Mutating a minibinder against a universal stress protein

The target was a universal stress protein from Rhodospirillaceae.

Target sequence: MTRETTADTKGNVRADRRRTKFLTVVDDTPESRVALRFAASRAAKVGGGVAVLRVIQAGDDNQQWLAVAEAMREEARDEAERLLRDLAAQVKERTGLVPEVIIREGTLRSELLRLITEDPDIRILVLGAAPGPDGPGPLVTALAGQMPGDFRIPVTVVPGKLTDEEIEQLT

Starting binder: SLQLYFLFIKYKKGDKVVKGQKRKVKVKDLDFKEVVLEIEVLNVFPVDDEDNKRVIALVKYKDEDGNELVTYFIAIEVN

The two are predicted to dock like this:
């Protein structure tokens, strides 16, 4: 079924045009949480949406025993689900938005590129930078080395030490 | 008001982004409009890439209101 853009639907509701989705990637760093808060605050103010991606690394431990490998993957997924549920609740409490939560298994590069290709409403990727002058932290560093320079959507970086007040002012 | 920009900037071979440099870069803002931004490079960090064509740059710039802001860009060498 294709999305109908009939005159009555298109003329009354601009949800797709106004629902620019801000994507963030959540790892274990505190700056990724600041990026999520920033994305959610901006999305709420512009009438857009939020998508949150957690990537479970495949092959981090090459287990030869199928049953053990399956159990480890299941535990990693359960942990990701609990994390994203908690973060989604925090976003809803702060902004009223219900984010799309997405768990993928694979590499960050492959799954991020695939997600952006699959969902054209994802228009901006928001990342957080580690505080201080010693580099931007592991997520931005990994993407700097791995992502193509002509990445299809804008990627922006917010400081990881932004306070809630600063996020409100900047969004 | 504050504008956020794309993470990636480009530089030509032989015109590397280096610490202490002031330069103009073309970036896109959140409305996908191309903007020329004047930056001061505060620091440069290495990137683990095969071609050594990328660096992470910590930069300072001024927004429309004259506020000094600090952000990271990924600087990529192009032909």
């Amino acid at each position: 079924m294709t999305r109908e853009t009939t005159a009555d639907t298109k003329g009354n509701v601009r949800a797709d045009r106004r629902r620019t989705k801000f994507l963030t990637v959540v790892d274990d760093t505190p700056e990724s949480r600041v990026a999520l808060r920033f994305a959610a605050s901006r999305a709420a103010k512009v009438g857009g949406g939020v998508a949150v991606l957690r990537v479970i690394q495949a092959g981090d431990d090459n287990q030869q025993w199928l049953a053990v490998a399956e159990a480890m993957r299941e535990e990693a997924r359960d942990e990701a689900e609990r994390l994203l549920r908690d973060l989604a609740a925090q976003v809803k409490e702060r902004t009223g938005l219900v984010p799309e939560v997405i768990i993928r298994e694979g590499t960050l590069r492959s799954e991020l590129l695939r997600l952006i290709t699959e969902d054209p409403d994802i228009r901006i990727l928001v990342l957080g930078a580690a505080p201080g002058p010693d580099g931007p932290g592991p997520l931005v560093t990994a993407l700097a080395g791995q992502m193509p320079g002509d990445f299809r959507i804008p990627v922006t970086v917010v400081p990881g030490k932004l306070t809630d007040e600063e996020i409100e002012q900047l969004t | 008001s504050l504008q956020l920009y794309f993470l990636f900037i480009k530089y030509k071979k032989g015109d590397k982004v280096v610490k202490g440099q002031k330069r103009k870069v073309k970036v896109k803002d959140l409305d996908f409009k191309e903007v020329v931004l004047e930056i001061e490079v505060l620091n440069v960090f290495p990137v683990d890439d095969e071609d050594n064509k990328r660096v992470i740059a910590l930069v300072k710039y001024k927004d429309e209101d004259g506020n000094e802001l600090v952000t990271y860009f990924i600087a990529i060498e192009v032909n």

Every structure here was predicted, and every statement about binding was inferred from those predictions rather than measured.

1. The first trial made A57V+T71N in the starting binder. Ala57, on strand 4, had no steady target contact, and Thr71, on strand 5, only grazed target Val157. The modelled interaction got stronger, and this design became the parent. Asn71 hydrogen-bonded to the backbone of target Val157 and rested against Pro159, while Val57 stayed out of contact and binder Ile76 eased off target Gly149. The new amide contact was the likelier cause, though the mutations were not separated.

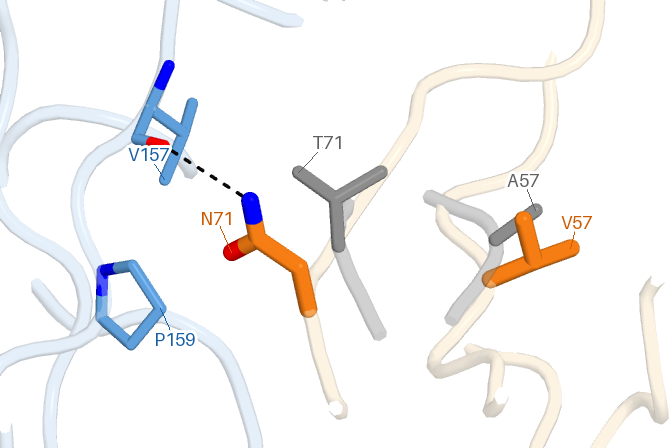
T71N and A57V with target Val157 and Pro159; old side chains are gray, new ones orange and target residues blue. Only one of the repeated predictions is pictured each time, with dashes for its possible hydrogen bonds; the description keeps to bonds found in a majority of the models.

2. F32L+Y72F changed two binder aromatics. Phe32, on strand 3, lay against target Pro154. Tyr72, on strand 5, covered target Ala129, Gly135 and Pro136 and hydrogen-bonded to the backbone of Gly132 and Gly135. Predicted binding weakened. Both replacements kept the packing, but Phe72 had no hydroxyl for those hydrogen bonds, which may explain the loss.

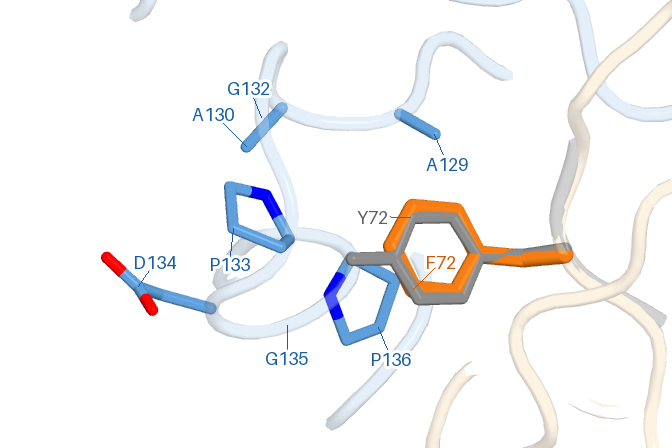
Y72F beside target Ala129, Gly132, Gly135 and Pro136.

3. Next came F45Y+N71I. Binder Phe45, on strand 3, leaned on target Asp134 and Gly135, while Asn71 held target Val157 and Pro159. The modelled interaction became much weaker. Tyr45 found a hydrogen bond to the backbone of target Pro133, but Ile71 made no lasting contact. Losing the amide looked the more probable cause.

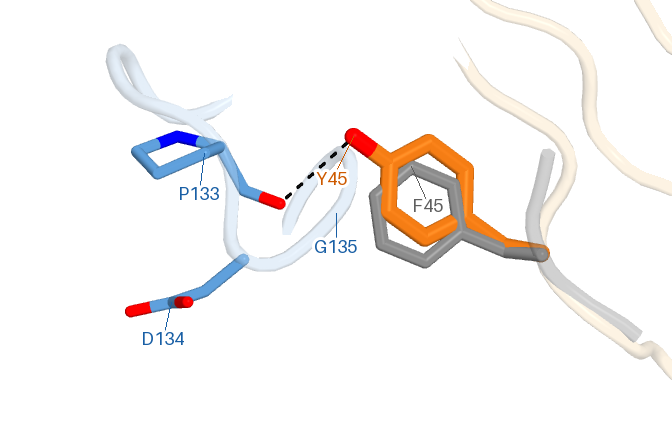
F45Y with target Pro133, Asp134 and Gly135.

4. L2E replaced a leucine in the binder's N-terminal loop that touched target Leu170. The result was a weaker predicted interaction. Glu2 hardly reached Leu170, although binder Arg54 gained packing against target Met147. A carboxylate was presumably a poor neighbor for the target's nonpolar leucine.

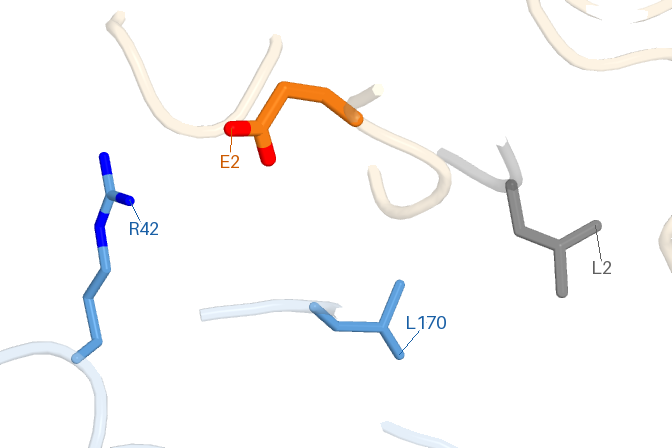
L2E near target Arg42 and Leu170, with the old binder laid onto the new pose.

5. In F45E, the residue replaced was the binder phenylalanine lying over target Asp134 and Gly135. Computed binding fell sharply. Glu45 hydrogen-bonded to the Gly135 backbone, but the ring's packing was gone. This target loop probably preferred a broad aromatic surface, and its Asp134 may have repelled the added negative charge.

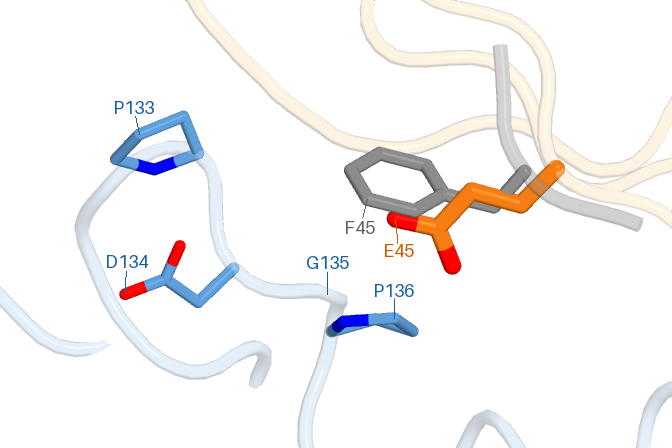
F45E against the target loop from Pro133 to Pro136.

6. L4E altered the binder loop residue that sat among target Phe38, Val158 and Leu170. The interaction was far weaker in the model. Glu4 only brushed target Arg42 and Thr156. Binder Tyr5 and Leu30 lost their hold on target Thr156, and binder Asp31 lost its salt bridge to target Arg42. The hydrophobic patch apparently could not accommodate a charge, and the disturbance spread.

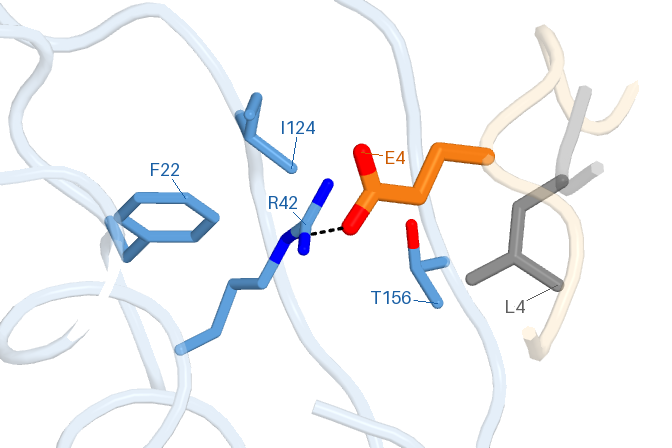
L4E near target Phe22, Arg42, Ile124 and Thr156, with the old binder laid onto the new pose.

7. D31V+R54K involved two charged binder residues. Asp31, in a loop, paired with target Arg42, and Arg54, on strand 4, hydrogen-bonded to the backbone of target Ala144 and Met147. The modelled interaction got weaker. Lys54 preserved those bonds, whereas Val31 scarcely met Arg42, pointing to the missing salt bridge as the likely cost.

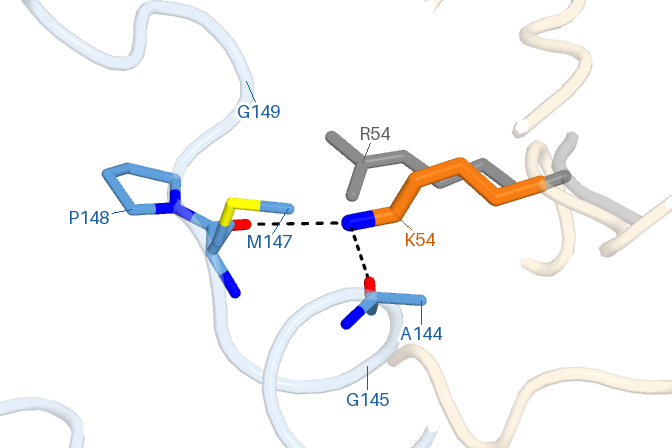
R54K with target Ala144, Gly145 and Met147.

8. L4I swapped the binder leucine touching target Phe38, Val158 and Leu170 for its isomer. Predicted binding became much stronger, and the mutation was carried forward. Ile4 kept Phe38 and Leu170 but gave up Val158, while binder Leu30 gained contact with target Arg42. Beta branching may have settled the loop more favorably, though the contacts alone did not explain so large a gain.

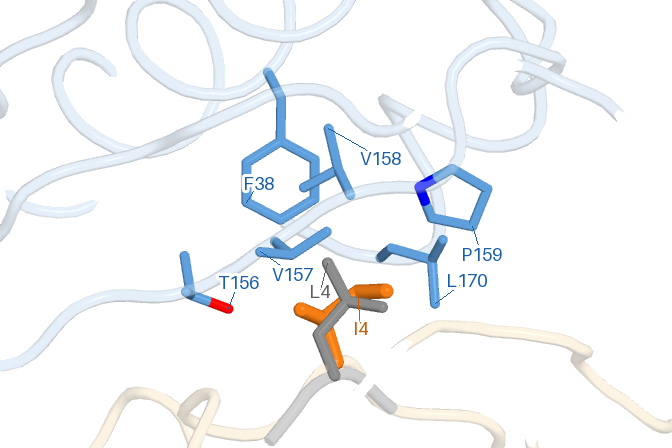
L4I among target Phe38, Val158 and Leu170.

9. N71S shortened the binder side chain that bonded to the backbone of target Val157 and lay against Pro159. This greatly weakened the modelled interaction. Ser71 held no steady contact, and new packing of binder Phe6 and Phe8 on target Val155 did not compensate. Serine was probably too short to stand in for the amide.

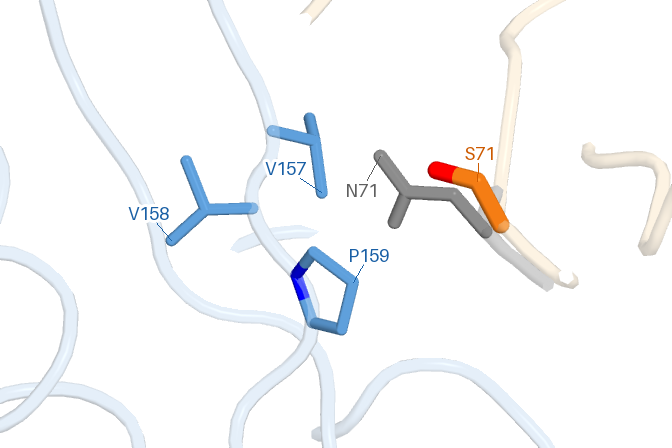
N71S beside target Val157, Val158 and Pro159.

10. I4L+L69F changed binder Ile4, which touched target Phe38 and Leu170, and Leu69 on strand 5, which skimmed target Pro159 and Leu162. A much weaker predicted interaction followed. Leu4 additionally reached target Val158 and Pro159, Phe69 found no stable partner, and binder Leu30 left target Arg42. Undoing the isoleucine could have been enough, so the effect of Phe69 remained unclear.

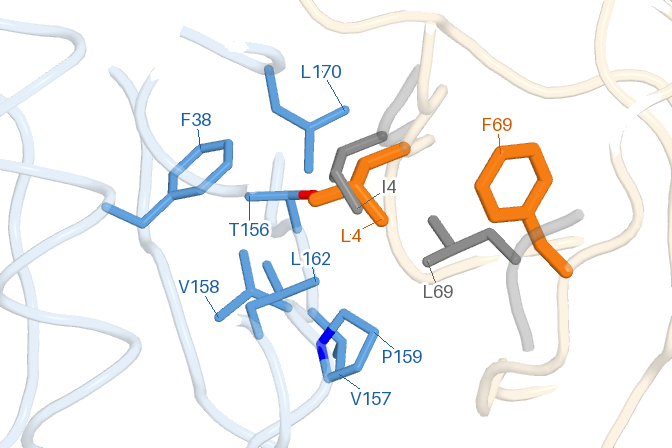
I4L and L69F with target Phe38, Val158, Pro159, Leu162 and Leu170.

11. L7A trimmed a binder loop residue that contacted target Val155 and Val157 and shared a main-chain hydrogen bond with Val155. The modelled interaction strengthened, making this the new parent. Ala7 kept that bond and the Val157 contact, and binder Phe8 now packed against Val155. Binder Leu2 let go of target Leu170, and Tyr5 lost its bond to target Thr156. The smaller side chain may have let the neighboring ring fit closer.

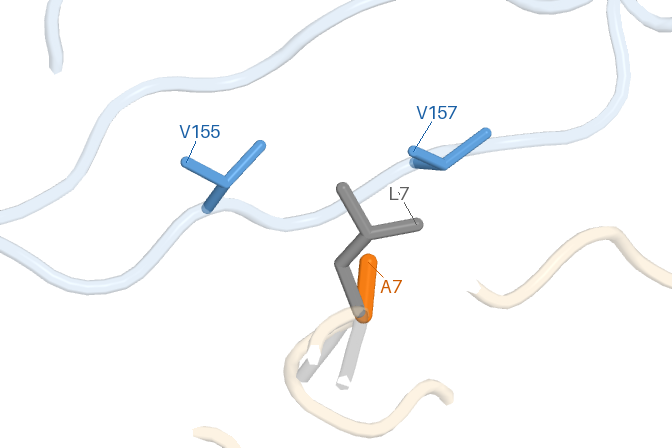
L7A with target Val155 and Val157.

12. A7P+Y72R replaced binder Ala7, backbone-paired with target Val155, and Tyr72, seated on the target loop around Gly135. Computed binding was far weaker, and the binder could not be placed reliably. Proline lacks a backbone NH, and arginine cannot reproduce tyrosine's ring and hydroxyl, so either mutation could have been responsible.

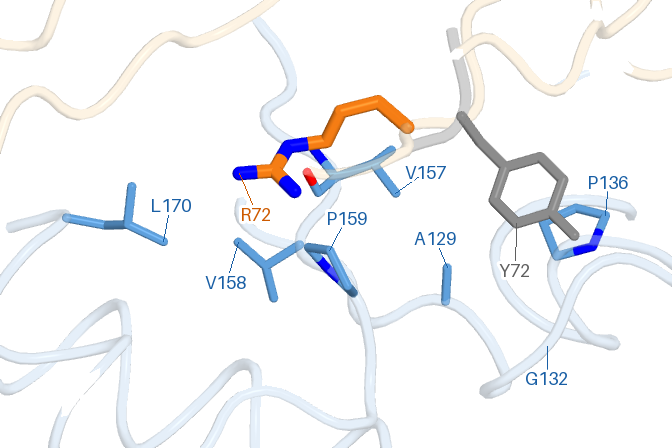
Y72R near target Ala129, Gly132 and Pro136, with the variant laid onto the parent's pose.

13. F45Y+I76T modified binder Phe45, over target Asp134 and Gly135, and Ile76 on strand 5, which only grazed target Gly149. The modelled interaction was essentially unchanged, and the parent was kept. Tyr45 stayed on Gly135, Thr76 had no steady contact, and binder Phe8 and Ile74 picked up target Leu143. Tyrosine thus seemed tolerable, adding to the suspicion that N71I drove the loss in trial 3.

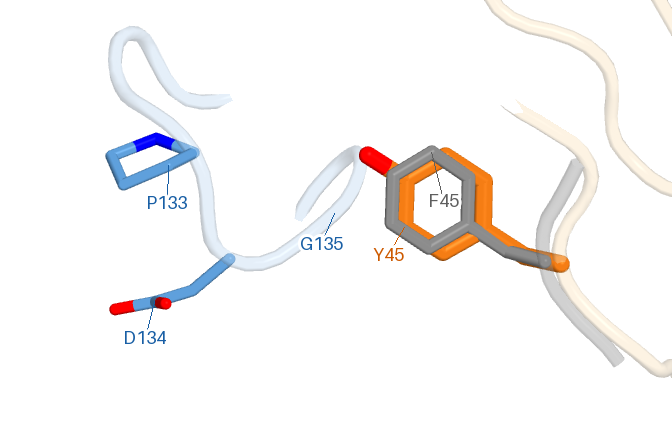
F45Y beside target Pro133, Asp134 and Gly135.

14. L30Y enlarged a binder loop residue resting on target Phe38, Arg42 and Thr156. Predicted strength stayed about level, so the mutation was not retained. Tyr30 also reached target Phe22 and Ile124 and hydrogen-bonded to Thr156, but binder Phe32 lost Ile124. The larger ring may simply have taken over surface that was already covered.

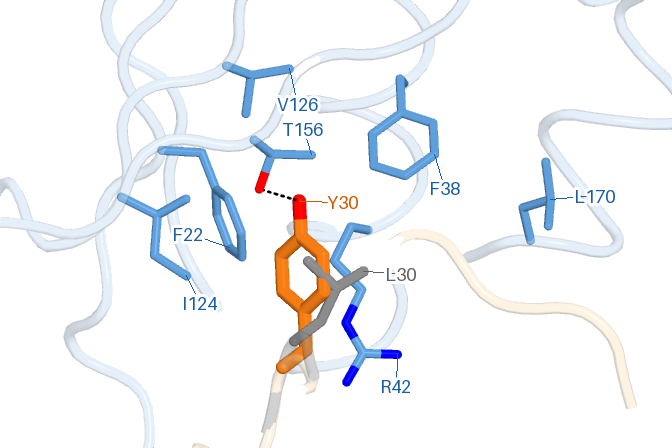
L30Y among target Phe22, Phe38, Arg42, Ile124 and Thr156.

15. A7L+N43I changed binder Ala7, alongside target Val155 and Val157, and Asn43 on strand 3, in marginal contact with target Pro133. The modelled interaction got much weaker. Leu7 packed against both valines, Ile43 met Pro133, and binder Leu2 regained target Leu170, so the contacts offered no clear explanation. Reversing trial 11 probably contributed, and Ile43 may have added to the cost.

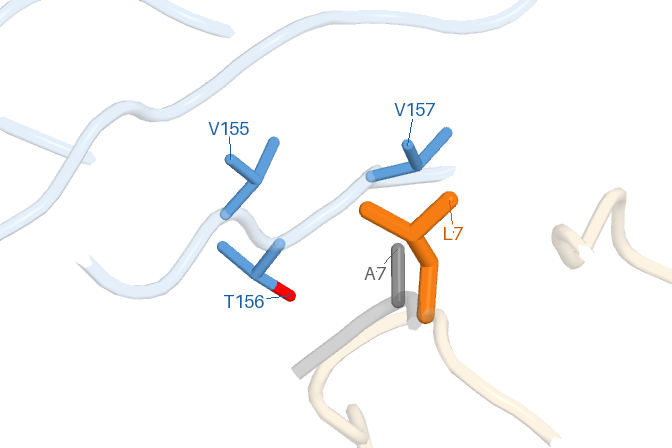
A7L with target Val155, Thr156 and Val157.

16. I76M put a more flexible side chain where binder Ile76 lightly touched target Gly149. Little changed in predicted binding, and the parent stood. Met76 formed no persistent contact, like threonine before it, suggesting that this position was peripheral.

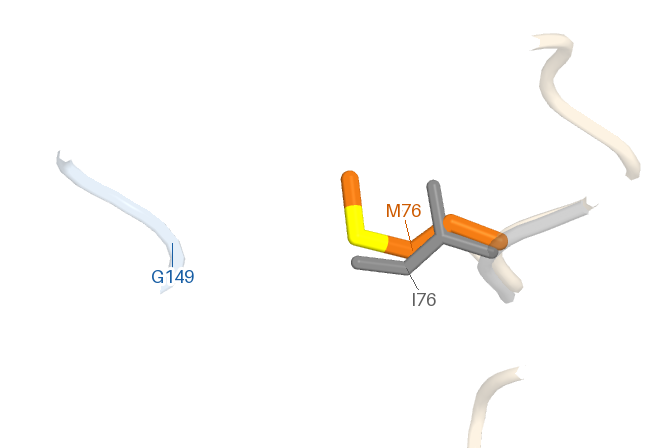
I76M near target Gly149.

17. R54E reversed the charge of the binder residue that bonded to the backbone of target Ala144 and Met147. The modelled interaction held roughly steady, and the mutation was not adopted. Glu54 bonded to the backbone of target Gly145 instead, and binder Phe6 gained target Thr156. Because backbone offers both donors and acceptors, this site could apparently accept either charge.

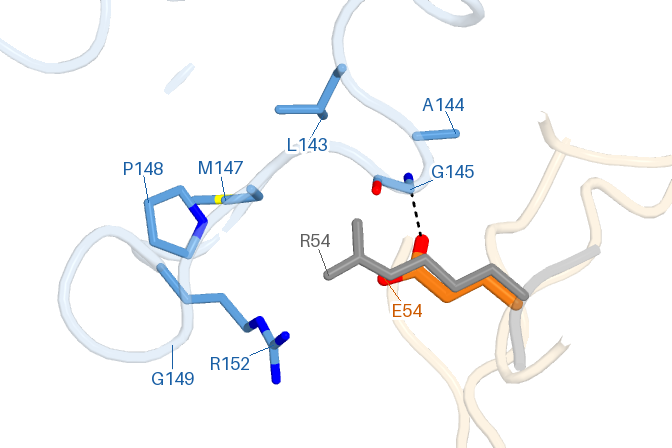
R54E with target Ala144, Gly145 and Met147.

The best design came from trial 11 and carried L4I+L7A+A57V+T71N. Its modelled interaction was much stronger than the starting binder's, and its interface was predicted with confidence.

Final binder: SLQIYFAFIKYKKGDKVVKGQKRKVKVKDLDFKEVVLEIEVLNVFPVDDEDNKRVIVLVKYKDEDGNELVNYFIAIEVN

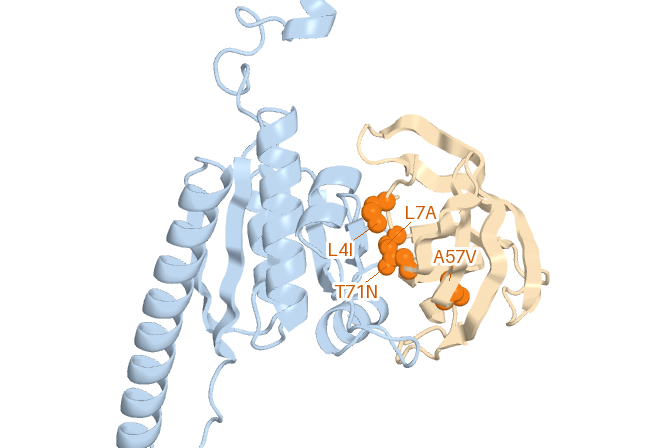
The final complex, with the target pale blue, the binder pale orange and side chains that differ from the start as orange spheres.

The predictions favored a binder that combined well-fitted nonpolar side chains with hydrogen bonds to the target's backbone. Binder position 4 did best as isoleucine against target Phe38 and Leu170, and position 7 as a small alanine, backbone-paired with target Val155. Asparagine at 71 reached the backbone of target Val157. The target loop around Gly135 suited an aromatic ring at binder position 45. Paired mutations also suggested keeping binder Tyr72 for its hydroxyl and Asp31 for its salt bridge to target Arg42. Binder positions 30, 54 and 76 tolerated the single mutations tried.

The models disfavored glutamate at binder positions 2, 4 and 45, loss of the amide at 71, and the combination of Pro7 with Arg72. Fit appeared to matter more than reach, since leucine at 4 or 7 touched more of the target yet gave weaker predicted binding.